Side-chain swaps in a minibinder against a Rhizobacter type III secretion system chaperone

The starting design is a 71-residue minibinder that lays its first strand alongside a strand of the target, a type III secretion system chaperone from an unclassified Rhizobacter. All structures and binding effects described here are computed, and none is measured.

Target: MDASAATEFQDVIRPLLARMGMAESRDPQRLVVTLMVDESLTVALLGHQPGFLVVIAELPELVDTGDAQRLLPLLSANGFTAEHPPLIGSVQADSGRFSLWARQRLAELDEAGVVALFDRLLAAASAVRDWLREPLPEPDAREPLHGEMRV

Starting design: MRKYLIFAFDNDADLDEEDIFALMRLAELVAEFLRYFRENFGDEESLEEFRELLEYIREEFDGVEVYFFEA

A model of the two together, with the target as the first chain:
């Protein structure tokens, strides 16, 4: 029943794609749409899991996987949240690239909902990118690392 | 105003995470080639070269469609 699942996915993302200037879907069987946003941020919209939308942003900035001052705040951002769906951050060990993703049931999403989810994803990605580009404060050599998140 | 390049892929098989990231890398590659052609050629000859690249990609990858939009 992949055709029905693909149609549901396409129906839900159509308002988002129309906002971007792609008013008509050419193929109701399509389950993957990849975007390049502002020539730098890669985002994927996925319908491969029936009944769900997955959105993923992958940042071009690299995270040094040996640097606790970067990793601890990113990990802390995955803490408990009341937001639905939560945005999940992940560092890919082999590349050092950081991803933000969310999964939400297609049945929960109307036009405003899918646009809001996408905008939440882009805003969070932008915030992490800005943070990754800032130099970290250099503590006194004897000060312990703080556990508080700085993202 | 945000700019979007949209890449739509057909898929006939279950995609795993590696496949999904490979498609994202392909989209990045195409976007990089487009930027290169715009910045370095910008004339009718370089636009034709870019069209030839897109046709090659379509022949090598099933169901790829590329759309150019500015919002």
């Amino acid at each position: 029943m992949d055709a029905s699942a693909a149609t549901e996915f396409q129906d839900v993302i159509r308002p988002l794609l129309a906002r971007m200037g792609m008013a008509e879907s050419r193929d109701p069987q399509r389950l993957v749409v990849t975007l390049m946003v502002d020539e730098s941020l890669t985002v994927a919209l996925l319908g491969h899991q029936p009944g769900f939308l997955v959105v993923i942003a992958e940042l071009p900035e690299l995270v040094d996987t040996g640097d606790a001052q970067r990793l601890l705040p990113l990990l802390s951002a995955n803490g408990f949240t009341a937001e639905h769906p939560p945005l999940i951050g992940s560092v890919q060990a082999d590349s050092g690239r950081f991803s933000l993703w969310a999964r939400q049931r297609l049945a929960e999403l109307d036009e405003a909902g899918v646009v809001a989810l996408f905008d939440r994803l882009l805003a969070a990605a932008s915030a992490v990118r800005d943070w990754l580009r800032e130099p970290l404060p250099e503590p006194d050599a004897r000060e312990p690392l703080h556990g508080e998140m700085r993202v | 105003m945000r700019k979007y390049l949209i890449f739509a892929f057909d898929n006939d098989a279950d995609l795993d995470e590696e496949d999904i990231f490979a498609l994202m890398r392909l989209a990045e590659l195409v976007a990089e080639f487009l930027r290169y052609f715009r910045e370095n050629f910008g004339d009718e000859e370089s636009l034709e070269e870019f069209r030839e690249l897109l046709e090659y990609i379509r022949e090598e990858f099933d169901g790829v469609e590329v759309y150019f939009f500015e919002a």

Binder residues K3, L5, F7 and F9 form backbone hydrogen bonds with target D38, M36, T34 and V32. On one side of this pairing, binder Y4, I6, Y67 and F69 cover a hydrophobic patch around target M20 and M22. On the other, the binder's first helix rests on the target's sheet, with R25 and E28 forming salt bridges to target E58 and R97. Each round modifies the template, meaning the best design so far, and is compared with it. Swaps always refer to the binder, and target residues are marked as such.

Once L5K, F7H and F21Y are introduced in round 1, the design becomes a weaker binder in prediction. The variant cannot be placed reliably, so its contacts are unknown. In the template, L5 and F7 belong to the paired strand, and F21 lies against target E58 and Q92. All three swaps add polarity, which may be poorly accommodated there.

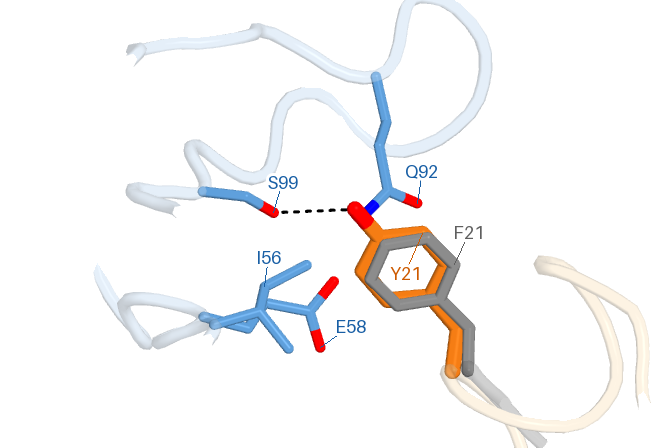
F21Y near target I56, E58, Q92 and S99, with the old side chain gray, the new one orange and target residues blue. Only one of the repeated predictions is pictured each time, with dashes for its possible hydrogen bonds; the text goes by what most predictions agree on, which may be fewer bonds.

Round 2 tests L5S with R25Q, and the computed call is worse. No dependable bound model emerges. Glutamine lacks the charge that pairs R25 with target E58, while serine may support the strand opposite target M36 less well than leucine.

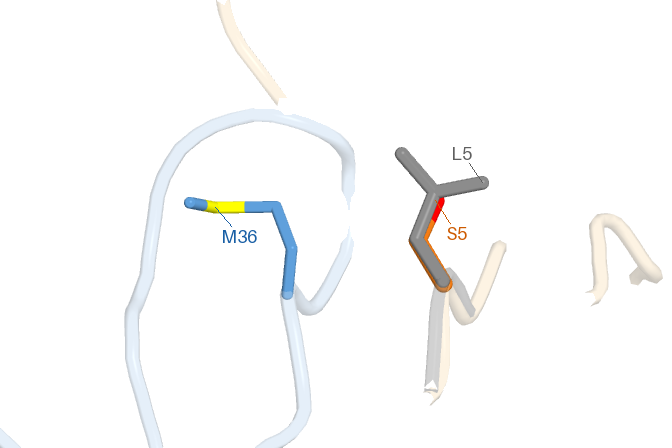
L5S beside target M36.

The Y4F, I6L variant of round 3 is predicted to bind less strongly than the template. Its position on the target is uncertain. Y4 normally meets target M20, V37 and F118, and I6 meets target M20, M22 and L35. Both swaps are conservative, suggesting that hydrophobicity alone is insufficient and that the hydroxyl or the side-chain branching matters.

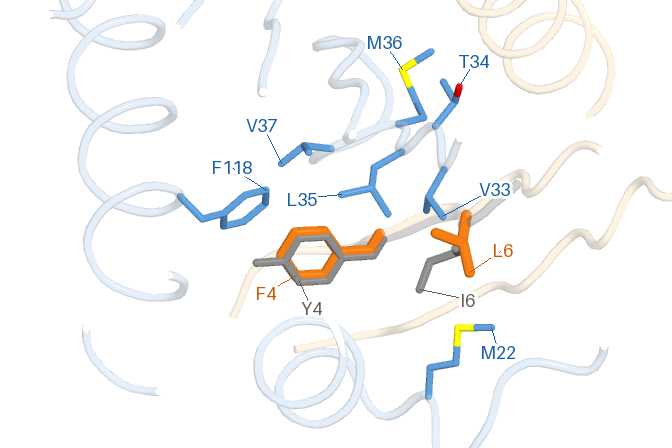
I6L and Y4F among target M22, V33, T34, L35, M36, V37 and F118.

With F7R, F9I and F69T in round 4, predicted binding becomes far weaker. The model settles on no reliable arrangement. Three aromatic rings go at once, including those resting on target T34 and on target M20 through M22, and burying an arginine beside the paired strand could add to the cost.

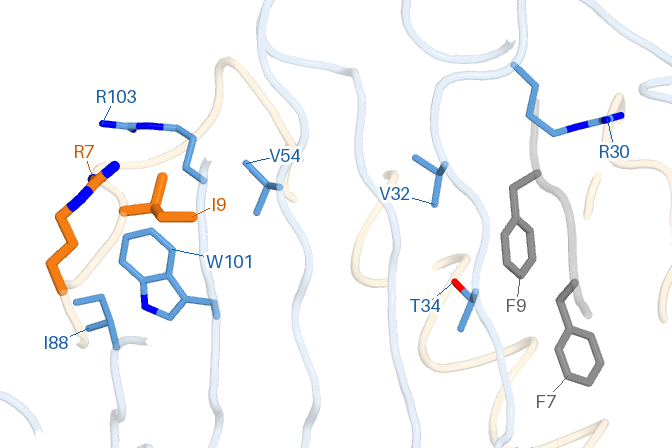
F7R and F9I, laid onto the earlier design's pose, with target R30, V32, T34, V54, I88, W101 and R103.

For K3H, F7Y and I20S in round 5, the computed call is far worse. The variant's contacts cannot be read with confidence. Serine is probably too small and polar to replace I20 against target L46 and H48, though the histidine and tyrosine in the paired strand may also contribute.

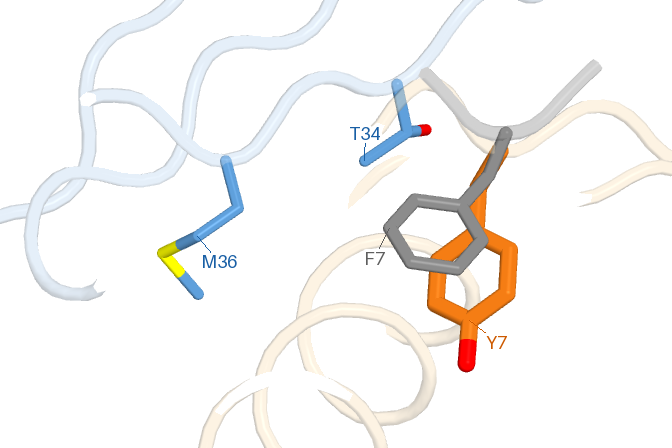
F7Y beside target T34 and M36.

Round 6 assesses K3R, A8N and M24F, and this variant is predicted to bind far more strongly than the template. R3 keeps the hydrogen bonds to target D38 and adds a salt bridge to target E39. F24 retains methionine's contacts with target T34, T42, V43 and A44 and also reaches target E58, while N8 lies against target R30 as alanine did. Elsewhere, binder L15 gains contact with target V32 as binder L23 loses it. Better charge pairing and fuller coverage of the sheet are plausible causes, but neither is isolated. All three swaps enter the template.

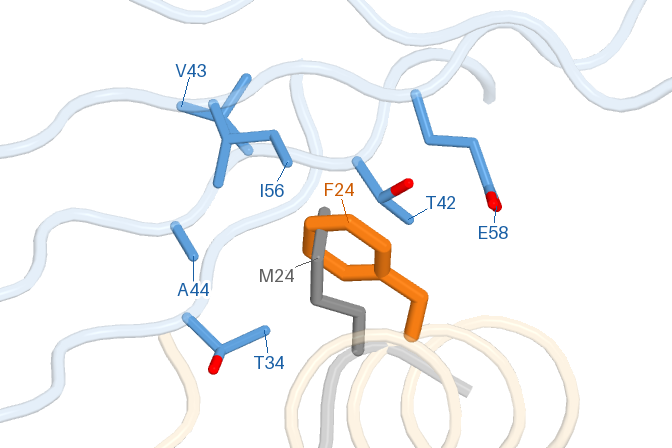
M24F with target T34, T42, V43, A44, I56 and E58.

Once Y4I and R35N are made in round 7, the design is expected to be a far weaker binder. Its placement is unresolved. R35 only grazes target E39 in the template, whereas Y4 spans target M20, V37 and F118, so loss of the tyrosine ring is the more apparent explanation.

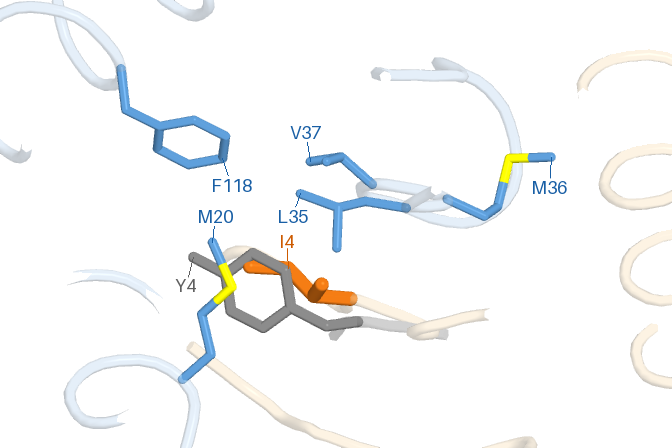
Y4I with target M20, L35, M36, V37 and F118.

Round 8 combines L5A, F7Q and E70F, and the predicted call is far worse. No trustworthy complex is obtained. E70 has only marginal contact with target M20, but the other two swaps strip hydrophobic bulk from the strand facing target T34 through M36, which may undermine the pairing.

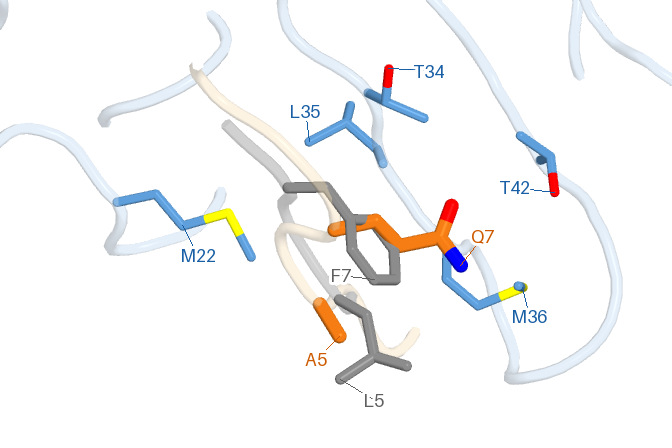
F7Q and L5A with target M22, T34, L35, M36 and T42.

The round 9 variant, R3E with Y67E and F69G, binds far less strongly than the template in the calculation. E3 keeps the hydrogen bonds to target D38 but sets a negative charge beside target E39, where arginine formed a salt bridge. E67 still touches target M22 but loses target R26, and G69 merely brushes target M20 where phenylalanine covered three residues. Repulsion and lost packing probably outweigh the gains, which include a salt bridge from binder R35 to target E39.

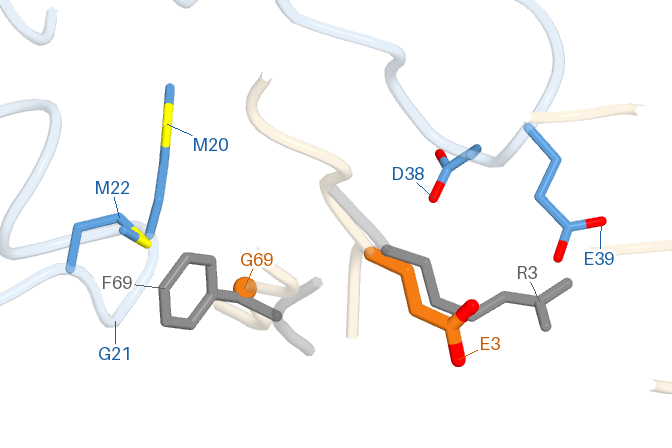
R3E and F69G with target M20, G21, M22, D38 and E39.

When F7L, L26V and A31S are introduced in round 10, the design becomes a tighter binder in prediction. L7 keeps the backbone bond to target T34 but gives up the ring's packing against target T34 and L35. V26, like the leucine before it, has no lasting target contact, and S31 stays against target M36. The visible gain is in a loop, where binder D12 now hydrogen-bonds to the backbone of target L31 and V32. The swaps may let the binder seat differently, although their own contacts do not show how. All three are carried forward.

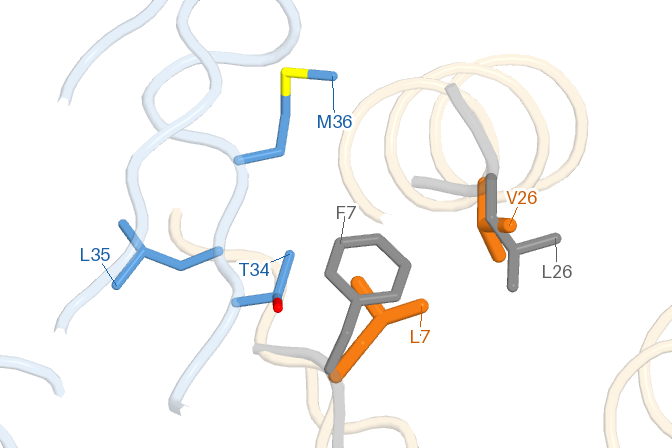
F7L and L26V with target T34, L35 and M36.

For D10E and R25N in round 11, the computed call is far worse. Position 10 remains at the fringe of target R30. N25 loses the salt bridge to target E58 and makes no stable contact in its place. Together with round 2, this suggests that arginine is valuable here despite the nearby positive charge of target R97.

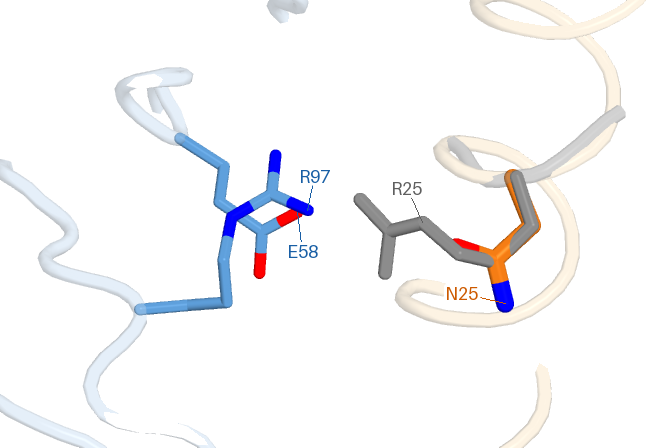
R25N with target E58 and R97.

Round 12 examines R3L, N8Y and R35I, a variant predicted to bind far less strongly than the template. L3 loses both the hydrogen bonds to target D38 and the salt bridge to target E39. It and I35 now press nonpolar side chains against that glutamate, a poor chemical match. Y8 extends its contacts from target R30 to target M22 and V33, but binder D12 loses its hold on target L31. The extra packing apparently cannot replace the polar interactions.

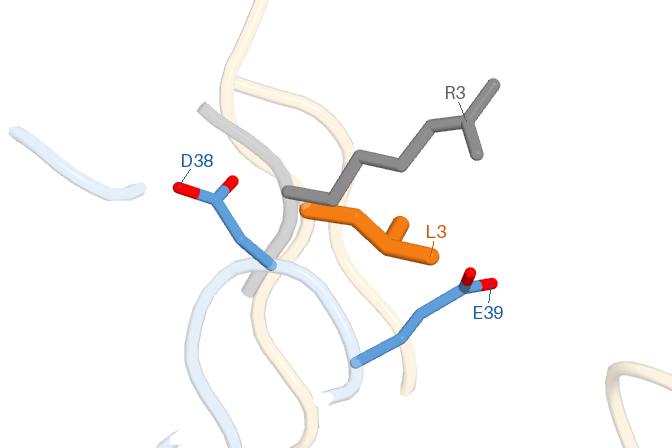
R3L beside target D38 and E39.

Once R3N and L7A are introduced in round 13, the modelled binding is far weaker. The variant has no well-defined bound position. Asparagine cannot form a salt bridge with target E39, and alanine may be too small to support the strand opposite target T34.

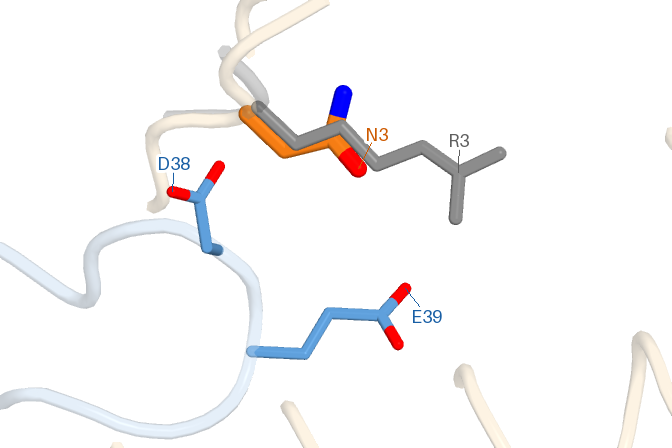
R3N beside target D38 and E39.

Round 14 brings L7N, F21K and R38Y, and the predicted call is far worse. Its interface cannot be modelled reliably. The swaps make position 7 polar, replace the ring lying on target I56 and E58 with a charged chain, and remove a salt bridge between binder R38 and target E39. Any of these could contribute.

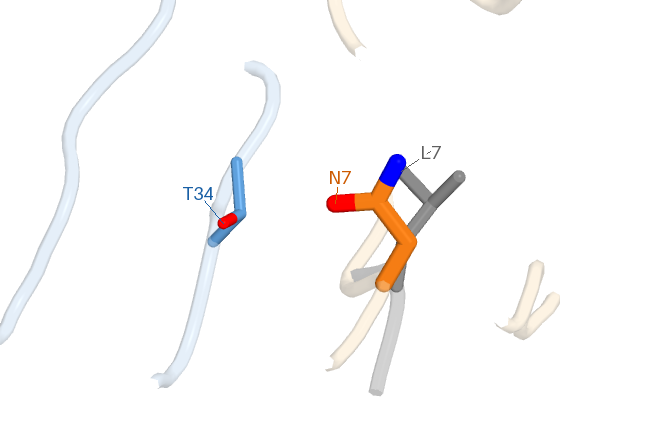
L7N beside target T34.

The R3V, N8D, E28F variant of round 15 is expected to bind far less strongly than the template. No convincing pose is found. Valine and phenylalanine cannot maintain the salt bridges to target E39 and R97. Any attraction between D8 and target R30 appears insufficient to compensate.

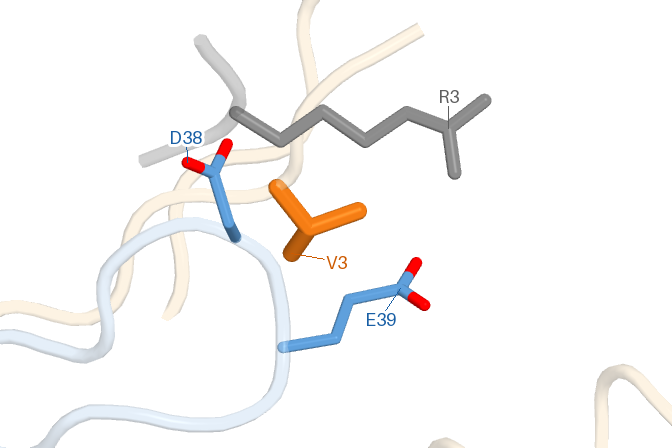
R3V, laid onto the earlier design's pose, beside target D38 and E39.

With F33A and A71N in round 16, the design becomes a tighter binder in prediction. Position 33 has no persistent target contact before or after. N71 keeps alanine's contact with target M20 and adds a hydrogen bond to that residue's backbone. An amide suits an exposed backbone group at the rim of a hydrophobic patch and may explain the gain, though an indirect effect of F33A is possible. Both swaps join the template.

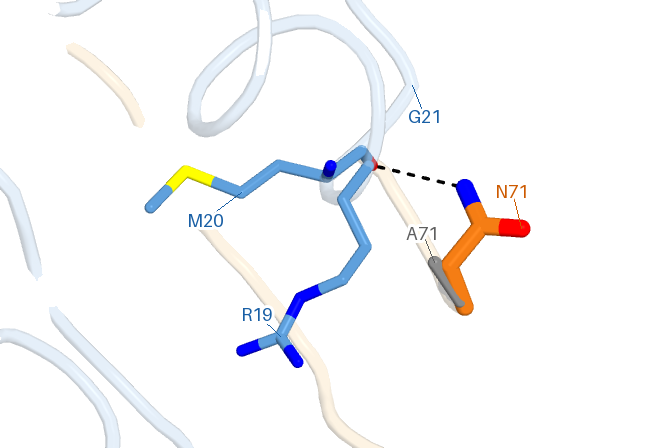
A71N with target R19, M20 and G21.

For L15I, R35K and F37K in round 17, the computed call is worse. I15 sits more firmly on target V32 than leucine did, and position 37 remains away from the target. K35, however, scarcely reaches target E39, with which arginine now makes both a salt bridge and a hydrogen bond to the backbone. Positive charge alone therefore seems insufficient, and arginine's reach and multiple donors may matter.

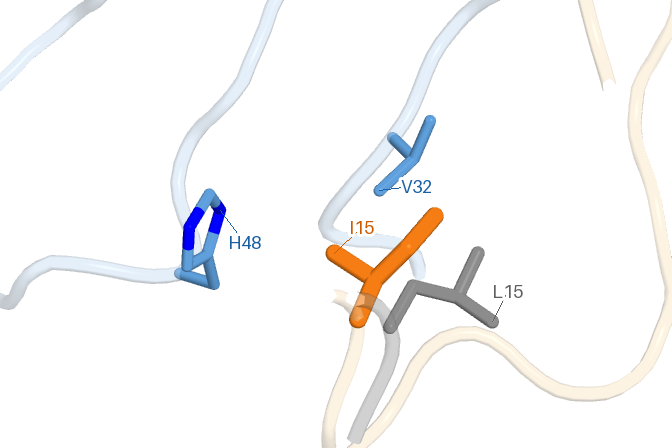
L15I with target V32 and H48.

Round 18 pairs L15I with F21E, and the variant is predicted to bind far less strongly than the template. I15 again meets target V32, but E21 gives up the packing on target I56 and brings a like charge close to target E58. Binder D12 also loses its contacts with target R30 and L31. Repulsion is a plausible cause, although L15I is never tested alone and could disturb the loop.

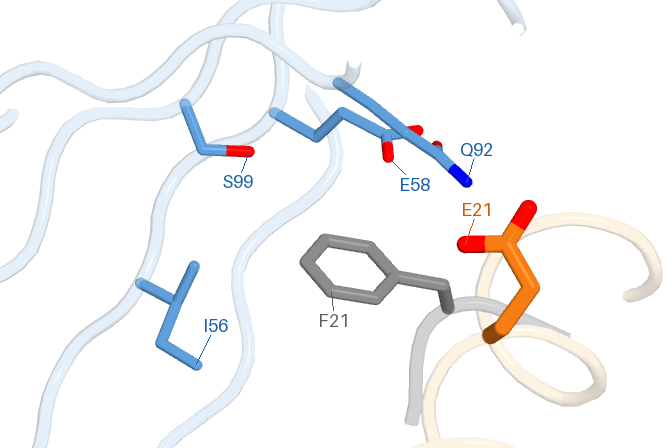
F21E with target I56, E58, Q92 and S99.

The best design overall is that of round 16, carrying K3R, F7L, A8N, M24F, L26V, A31S, F33A and A71N. It is predicted to bind far more strongly than the starting design, with a confidently modelled interface.

Final design: MRRYLILNFDNDADLDEEDIFALFRVAELVSEALRYFRENFGDEESLEEFRELLEYIREEFDGVEVYFFEN

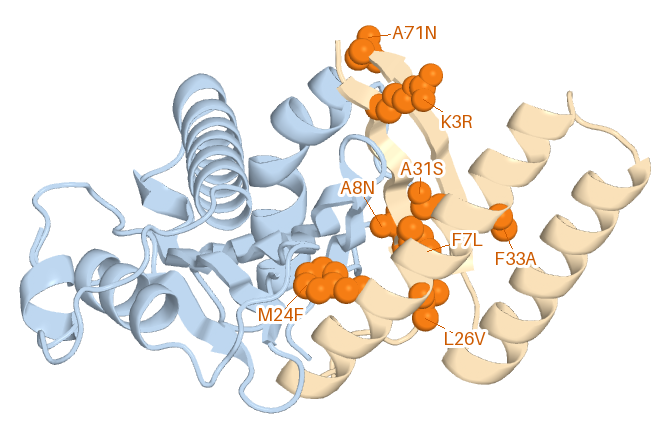
The final complex, with the target pale blue, the binder pale orange and side chains that differ from the start as orange spheres.

For this target, the predictions favor a binder strand paired with target T34, M36 and D38, with tyrosine at binder position 4, isoleucine at 6 and leucine at 5 and 7. They favor aromatic side chains at 67 and 69 over the patch around target M20 and M22, with asparagine at 71 bonding to its rim. On the helix, the preferred residues are a hydrophobic I20 and phenylalanines at 21 and 24 against the target's sheet. Arginines at 3, 35 and 38 complement target E39, binder R25 and E28 complement target E58 and R97, and binder D12 secures the backbone of target L31 and V32.

The predictions disfavor small or polar replacements at 5 and 7, loss of the rings at 4, 21 and 69, removal of these arginines, and acidic side chains beside target E39 or E58. Because every round combines swaps, these preferences are inferred from groups of changes rather than established one position at a time.